The target is a GNAT family acetyltransferase from Eubacteriales. The site considered here is a stretch of beta strand with its neighboring loops and helices, and the design facing it is a 94-residue minibinder.

Target sequence: MNEKIDLSGVFSLAYIKKSRYTGSFHSMRYLLELKDGQIAATIYPGPYCFEVTPDNEKETAFFEYSPEGLNETVAWLNQCYDERYREKDTLLTGDETIQ

Starting binder sequence: QKILNKPSKDPKVNSIVELILKVIKKINYPYDVSIPKSREMLLVDIAEDTNFYFKYKKYAIEKGELKEFKKTKKYLKKFHKKMKKKFKKERKNQ

This is the structural model for those sequences.
């Protein structure tokens, strides 16, 4: 029930030197990229892809490009979900999981 | 539960959605299938999701299903490109 975004095991900081890394956590989408030497993490809603989503629907935060900064990035993503999406998702689904 | 996911008129969309839902369950991927959306929109969400591809690939390697993963990824990337063009046209007309 208290699942969280976890990037360990499959994500590496080296990946975002060459490509953007995107993911989903329930109804929240997120994108990680290297910008000006920092991890730039953006949250945005669906249903459109990142490029088509208006800028006023995106929220971005910056973290140090390091293992410590990545930990802070993941913590921020989880905080954003708890603050902006969890209640909304709970109301839509009634706390039930799809079997 | 049928209210959550209406079949597409395109049989290939339906077949890929069924595969994707099976994978989501097997790897316990945190994608909320209870949120109402069309099967096409579910595929757009998945096709954009780099994290899903990495976790699905890892699972596919472990199960000896790498050929199926590659075929599915190819379809999803093509589908996403088509839908992105459609979305761009819709946004311009607003």
């Amino acid at each position: 029930m208290n699942e969280k975004i976890d990037l360990s095991g499959v994500f590496s900081l080296a990946y975002i030197k060459k490509s953007r890394y995107t993911g989903s956590f329930h109804s929240m989408r997120y994108l990680l990229e290297l910008k000006d030497g920092q991890i730039a993490a953006t949250i945005y809603p669906g249903p459109y892809c990142f490029e088509v989503t208006p800028d006023n629907e995106k929220e971005t935060a910056f973290f140090e490009y390091s293992p410590e900064g990545l930990n802070e990035t993941v913590a921020w993503l989880n905080q954003c979900y708890d603050e902006r999406y969890r209640e909304k998702d709970t109301l839509l689904t009634g706390d039930e999981t799809i079997q | 539960q049928k209210i959550l996911n209406k079949p597409s008129k395109d049989p290939k969309v339906n077949s890929i959605v069924e595969l994707i839902l099976k994978v989501i369950k097997k790897i316990n991927y945190p994608y909320d299938v209870s949120i109402p959306k069309s099967r096409e929109m579910l595929l757009v969400d998945i096709a954009e999701d780099t994290n899903f591809y990495f976790k699905y690939k890892k699972y596919a390697i472990e199960k000896g299903e790498l050929k199926e993963f590659k075929k599915t990824k190819k379809y999803l990337k093509k589908f996403h490109k088509k839908m992105k063009k459609k979305f761009k046209k819709e946004r311009k007309n607003q």

All structures here are modelled, and every effect on binding is predicted from those models, not measured. Each step makes one or more swaps in the best design so far and is compared with it. Swaps are always in the binder, and target residues are identified as such.

The first step is E48R/D49F, and predicted binding is weaker. In the starting design, E48 on helix 2 forms a salt bridge with target R29 and hydrogen bonds with target Y44 and the backbone of target F50. D49, in the following loop, hydrogen bonds to target S24. The variant cannot be placed reliably, so its contacts are unknown. Arginine would plausibly repel target R29, and phenylalanine cannot replace the aspartate's hydrogen bonds, but either swap could be responsible. Both are dropped.

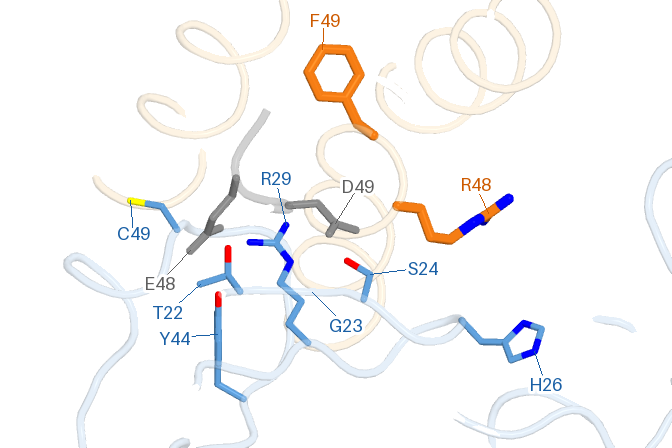
E48R/D49F laid onto the earlier pose near target S24, R29 and Y44, with old side chains in gray, new ones in orange and target residues in blue. The close-ups each come from a single predicted structure, whose polar contacts are dashed; the text follows the consensus of the predictions, so the two can differ.

With P30A, computed binding goes down. P30 lies in a binder loop, resting on target F25 while its backbone hydrogen bonds to that of target H26. The alanine variant has no dependable modelled position. Alanine could make the same backbone bond, so proline may matter because its ring holds the loop in shape and offers more nonpolar surface. The starting design stays.

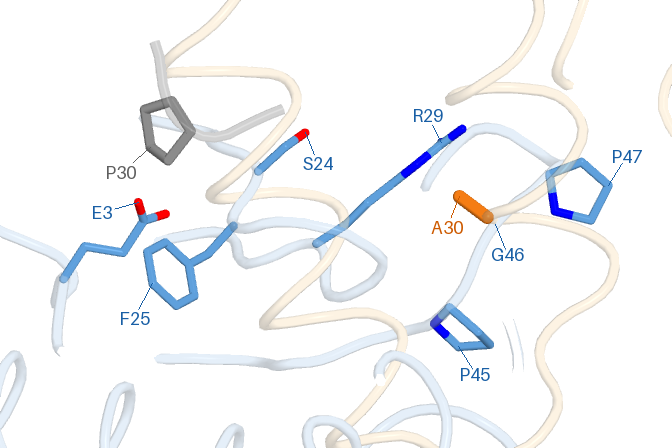
P30A laid onto the earlier pose, with target S24, F25 and P47.

Next comes Y29F/N51E, for which predicted affinity is higher. Loop residue Y29 only grazes target S24, and phenylalanine there makes no lasting contact. On helix 3, N51 hydrogen bonds to target Y21 and the backbone of target T22, whereas the glutamate leans on target V10. Elsewhere, D32 gains a hydrogen bond to target H26 and I35 meets target D89, while T50 loses some contact with target T22. This mixed exchange does not clearly explain the gain or single out either swap. Both are carried forward.

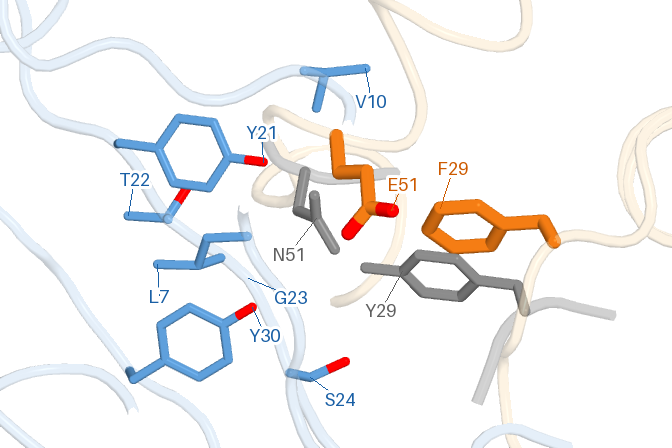
Y29F/N51E, with target V10, Y21, T22 and S24.

E51S/K84I is predicted to destabilize the complex. The short serine touches target Y21 instead of target V10. On helix 4, K84 lies against target C49 and E51, and isoleucine keeps only the cysteine contact. The binder's D32 loses its hydrogen bond to target H26, although D49 gains bonds to target S24. Lost reach at position 51 could be the cost, but this step cannot separate the swaps, and neither is kept.

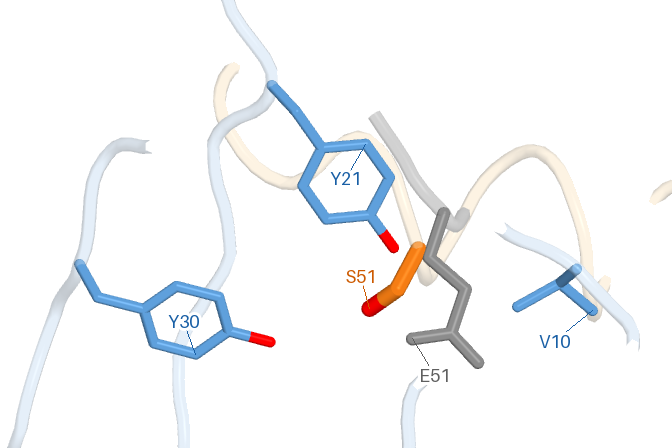
E51S, with target V10, Y21 and Y30.

After F54N/E90M, predicted affinity is much lower. F54 on helix 3 sits against target V10 and Y15, while E90 on helix 4 hardly reaches target Y48. No trustworthy pose emerges for the variant. The likelier cause is F54N, since a small polar amide is a poor substitute for a ring covering a hydrophobic patch, though E90M may contribute. The pair is discarded.

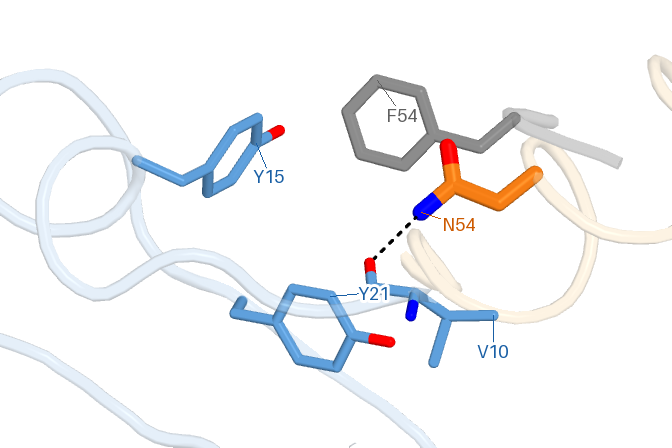
F54N, with target V10, Y15 and Y21.

F29Y/P36F makes predicted binding stronger. The restored tyrosine now lies against target S24 and hydrogen bonds to its backbone. In the same loop region, P36 only skims target L92, but phenylalanine reaches target P47, and aromatic rings often pack well on proline. The binder also shifts, bringing P30 against target F25 and H26 as I35 leaves target H26 and S27. The gain may come from either new contact or from the repositioning. This becomes the best design so far.

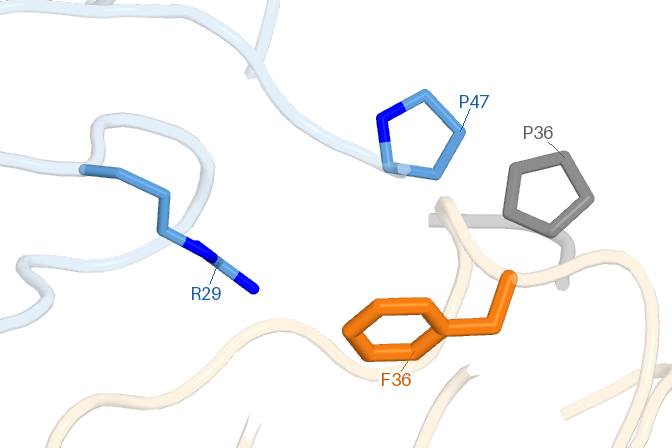
P36F, with the old binder laid onto the new pose beside target R29 and P47.

The step M41Q/E48D is predicted to stabilize the complex. On helix 2, M41 touches target P47 and Y48, and glutamine retains only the proline contact. Aspartate at 48 stays against target C49 and near the like charge of target E51, while its backbone adds a hydrogen bond to target T22. T50 also gains hydrogen bonds to target T22, and Y31 meets target R29. Closer engagement of the strand may explain the result, with neither swap isolated. Both go forward.

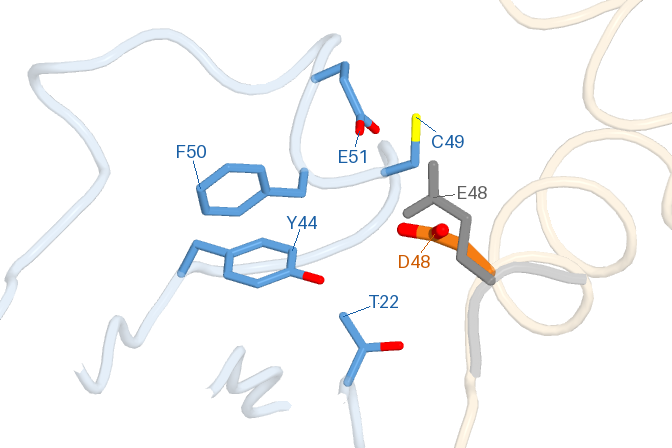
E48D, with target T22, C49 and E51.

For Y31W/E51F, predicted affinity is lower. Y31 rests on target S24 and R29, which the bulkier tryptophan only brushes. In the best design so far, binder E51 lies on target Y21 and hydrogen bonds to target Y30. Phenylalanine keeps that packing and the backbone bond to target T22, and adds target V10, but cannot make the side-chain hydrogen bond. A poorer loop fit, the missing polar bond or both may outweigh the added hydrophobic contact. The swaps are set aside.

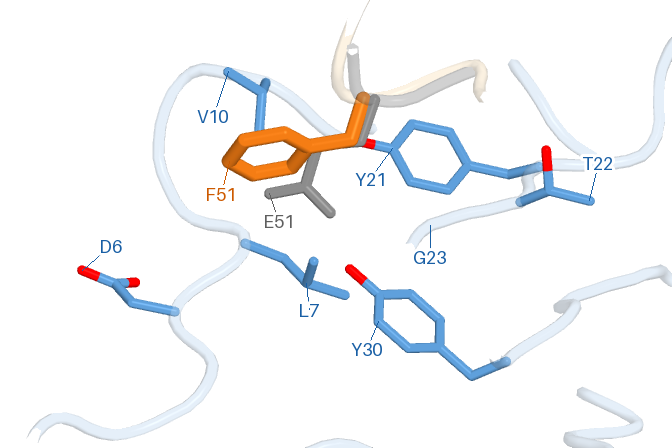
E51F, with target V10, Y21, T22 and Y30.

When K84I is made alone, computed binding goes up. The lysine touches target C49, whereas isoleucine settles against target E51 and V52, a sensible place for a branched nonpolar side chain. One helical turn away, K88 gains a salt bridge to target E51. The swap is kept. It also suggests that serine was the liability in E51S/K84I, although the surrounding design has changed since then.

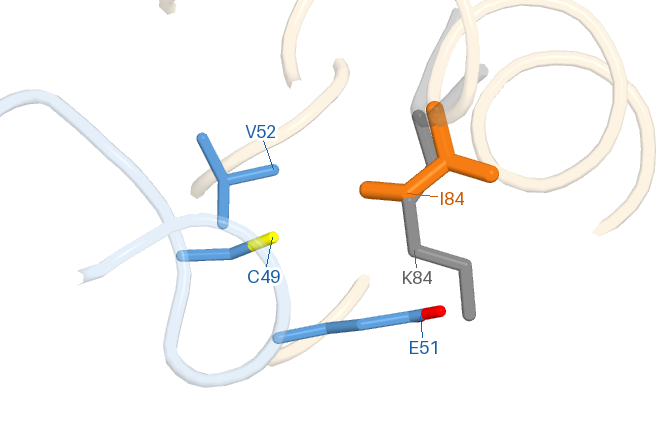
K84I, with target C49, E51 and V52.

D32N leaves predicted binding about the same. Both residues lie against target H26 and S27 and make a backbone hydrogen bond with the histidine. Asparagine removes a negative charge near target D89 and E96 and hydrogen bonds to that aspartate, but Y31 loses contact with target R29. These effects may cancel, or the unchanged backbone bond may be what counts here. D32 remains.

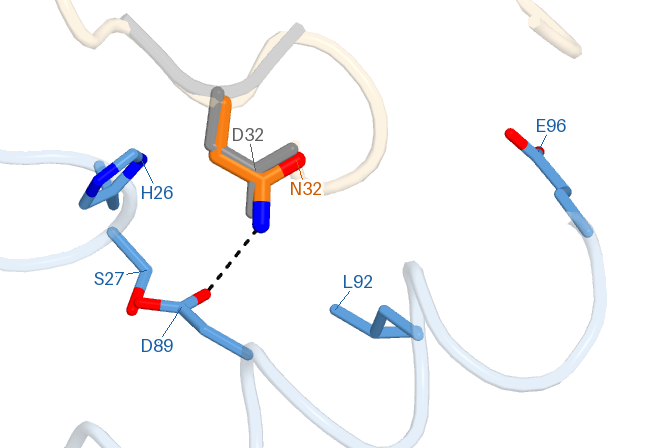
D32N, with target H26, S27, D89 and E96.

With V33W/Q41Y, computed binding goes down sharply. Neither valine nor tryptophan at loop position 33 holds a consistent target contact. Tyrosine at 41 touches target Y48 in place of target P47, and binder D48 gains a salt bridge to target R20. The contacts do not account for so large a loss, though the bulky rings might strain the binder's own packing. Neither is retained.

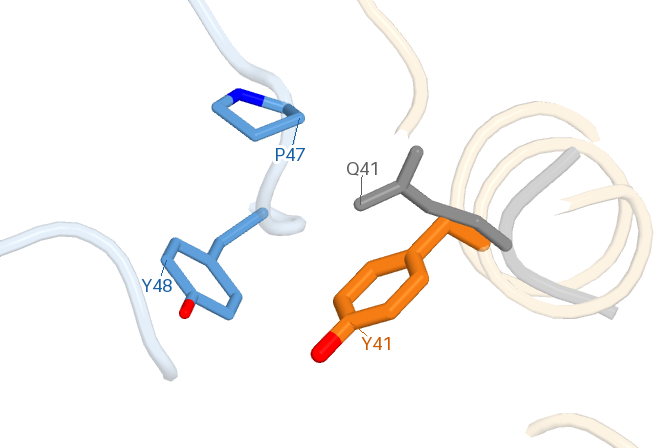
Q41Y, with target P47 and Y48.

D48E restores the original glutamate, and predicted affinity is higher. The longer side chain lies along target C49 and F50 and hydrogen bonds to the backbone of target F50 and E51. Backbone NH groups at the start of a helix are good partners for a carboxylate, which may offset the like charge on target E51. V44 and D45 also close onto target C49, while T50 trades some bonding to target T22 for the backbone of target R20. Glutamate is carried forward, and its advantage hints that M41Q drove the earlier M41Q/E48D gain.

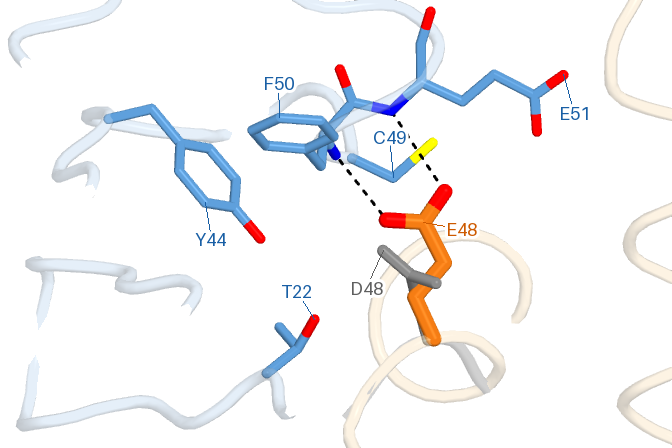
D48E, with target T22, C49, F50 and E51.

Predicted binding is weaker for E48Y/F54L. Tyrosine at 48 makes a backbone hydrogen bond to target T22 but gives up the glutamate's hold on target C49, F50 and E51. V44 and D45 come away from target C49 too. Leucine at 54 still covers target V10 and Y21 but misses target Y15. Each swap sheds contacts, so either could be costly, and both are dropped.

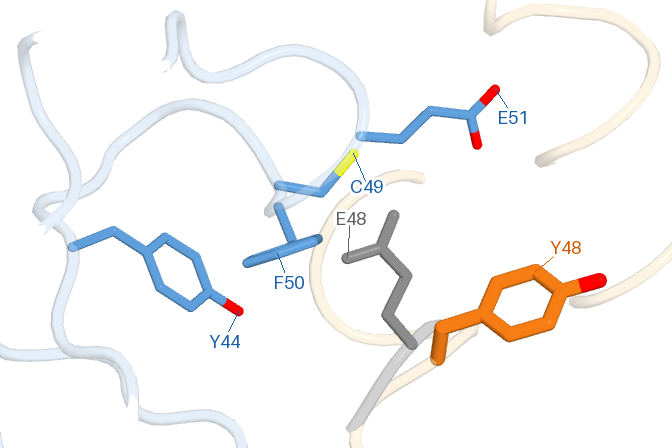
E48Y, with target Y44, C49, F50 and E51.

E48K/Q94T is predicted to destabilize the complex greatly. Lysine might seem a natural partner for target E51, yet it scarcely reaches that residue and cannot accept hydrogen bonds from the backbone as glutamate can. V44 and D45 again lose target C49. At the binder's C terminus, threonine forfeits the hydrogen bond and most of the contact that Q94 makes with target Y48. Both losses may matter, and the best design so far is unchanged.

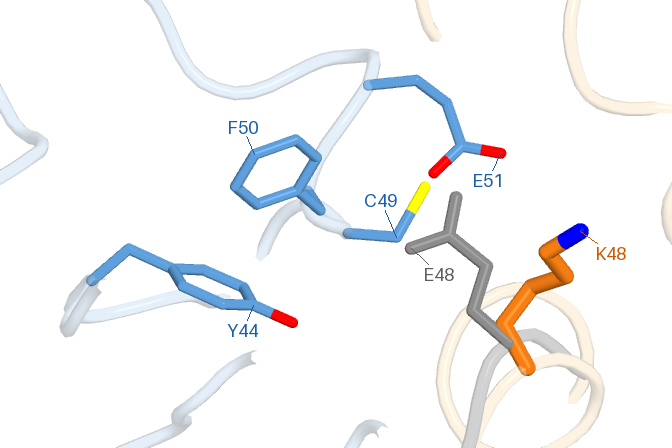
E48K, with target Y44, C49, F50 and E51.

Y29L lowers predicted affinity. Tyrosine lies against target S24 and hydrogen bonds to its backbone, while leucine finds no stable partner. D49 also loses its contacts with target G23 and S24, although I35 gains target S27 and R29. Phenylalanine lacks the hydroxyl too, yet was part of an earlier gain, so the aromatic ring may help organize this region beyond the hydrogen bond itself. Y29 stays.

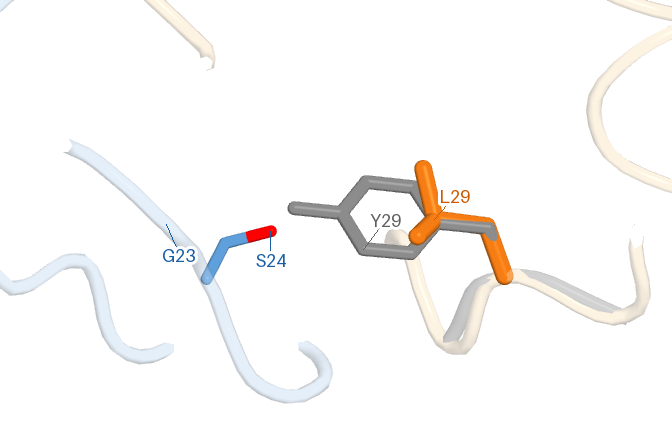
Y29L, with target G23 and S24.

With R91Y, computed binding is essentially unchanged. R91 on helix 4 stretches across target Y48, V52 and P54 and forms a salt bridge with target E57. Tyrosine covers the same residues and hydrogen bonds to that glutamate, while E90 slips off target Y48 and T50 loses its bond to target R20. Either side chain seems able to supply a broad packing surface with a polar tip. Arginine is retained.

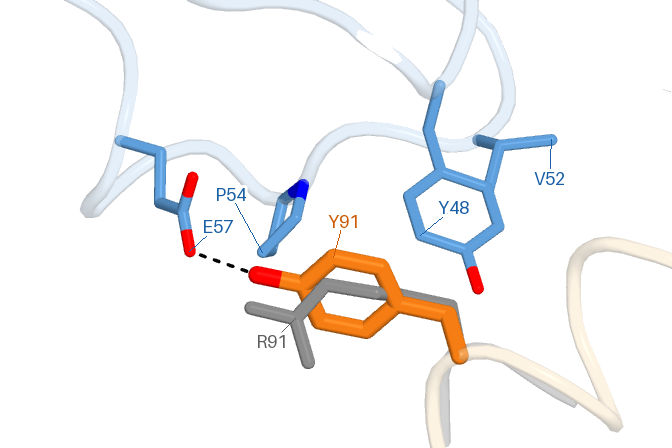
R91Y, with target Y48, V52, P54 and E57.

The best design overall is the one produced by D48E. It differs from the start by P36F/M41Q/N51E/K84I, and its predicted binding is far stronger, with a confidently modelled interface.

Final binder sequence: QKILNKPSKDPKVNSIVELILKVIKKINYPYDVSIFKSREQLLVDIAEDTEFYFKYKKYAIEKGELKEFKKTKKYLKKFHKKMIKKFKKERKNQ

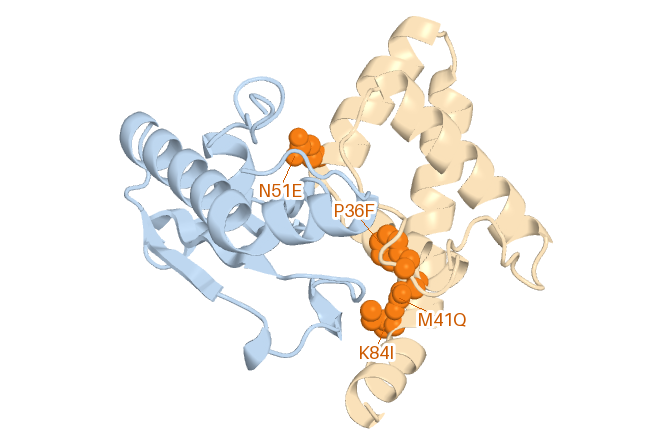
The whole final complex, with the target in pale blue, the binder in pale orange and side chains that differ from the start as orange spheres.

The predictions favor a binder that follows the target's strand with hydrogen bonds and covers the nonpolar patches beside it. At the center, they prefer glutamate at binder position 48, long enough to reach the backbone of target F50 and E51. Binder D45 pairs with target R29, and binder D49, T50 and E51 supply polar contacts to target S24, T22 and Y30. Phenylalanine at 54 suits the patch formed by target V10, Y15 and Y21.

In the binder loop, the favored design has tyrosine at 29 and proline at 30 along target S24 to H26. Phenylalanine at 36 joins glutamine at 41 on target P47, though neither was tested alone. On helix 4, isoleucine at 84 suits the surface around target V52, and K88 pairs with target E51. Position 91 accepts arginine or tyrosine, and position 32 aspartate or asparagine.

The predictions argue against alanine at 30 and leucine at 29. With less certainty, because the swaps came in pairs, they also discourage positive or aromatic residues at 48, phenylalanine at 49, serine or phenylalanine at 51, smaller side chains at 54, and added aromatic bulk at 31, 33 or 41.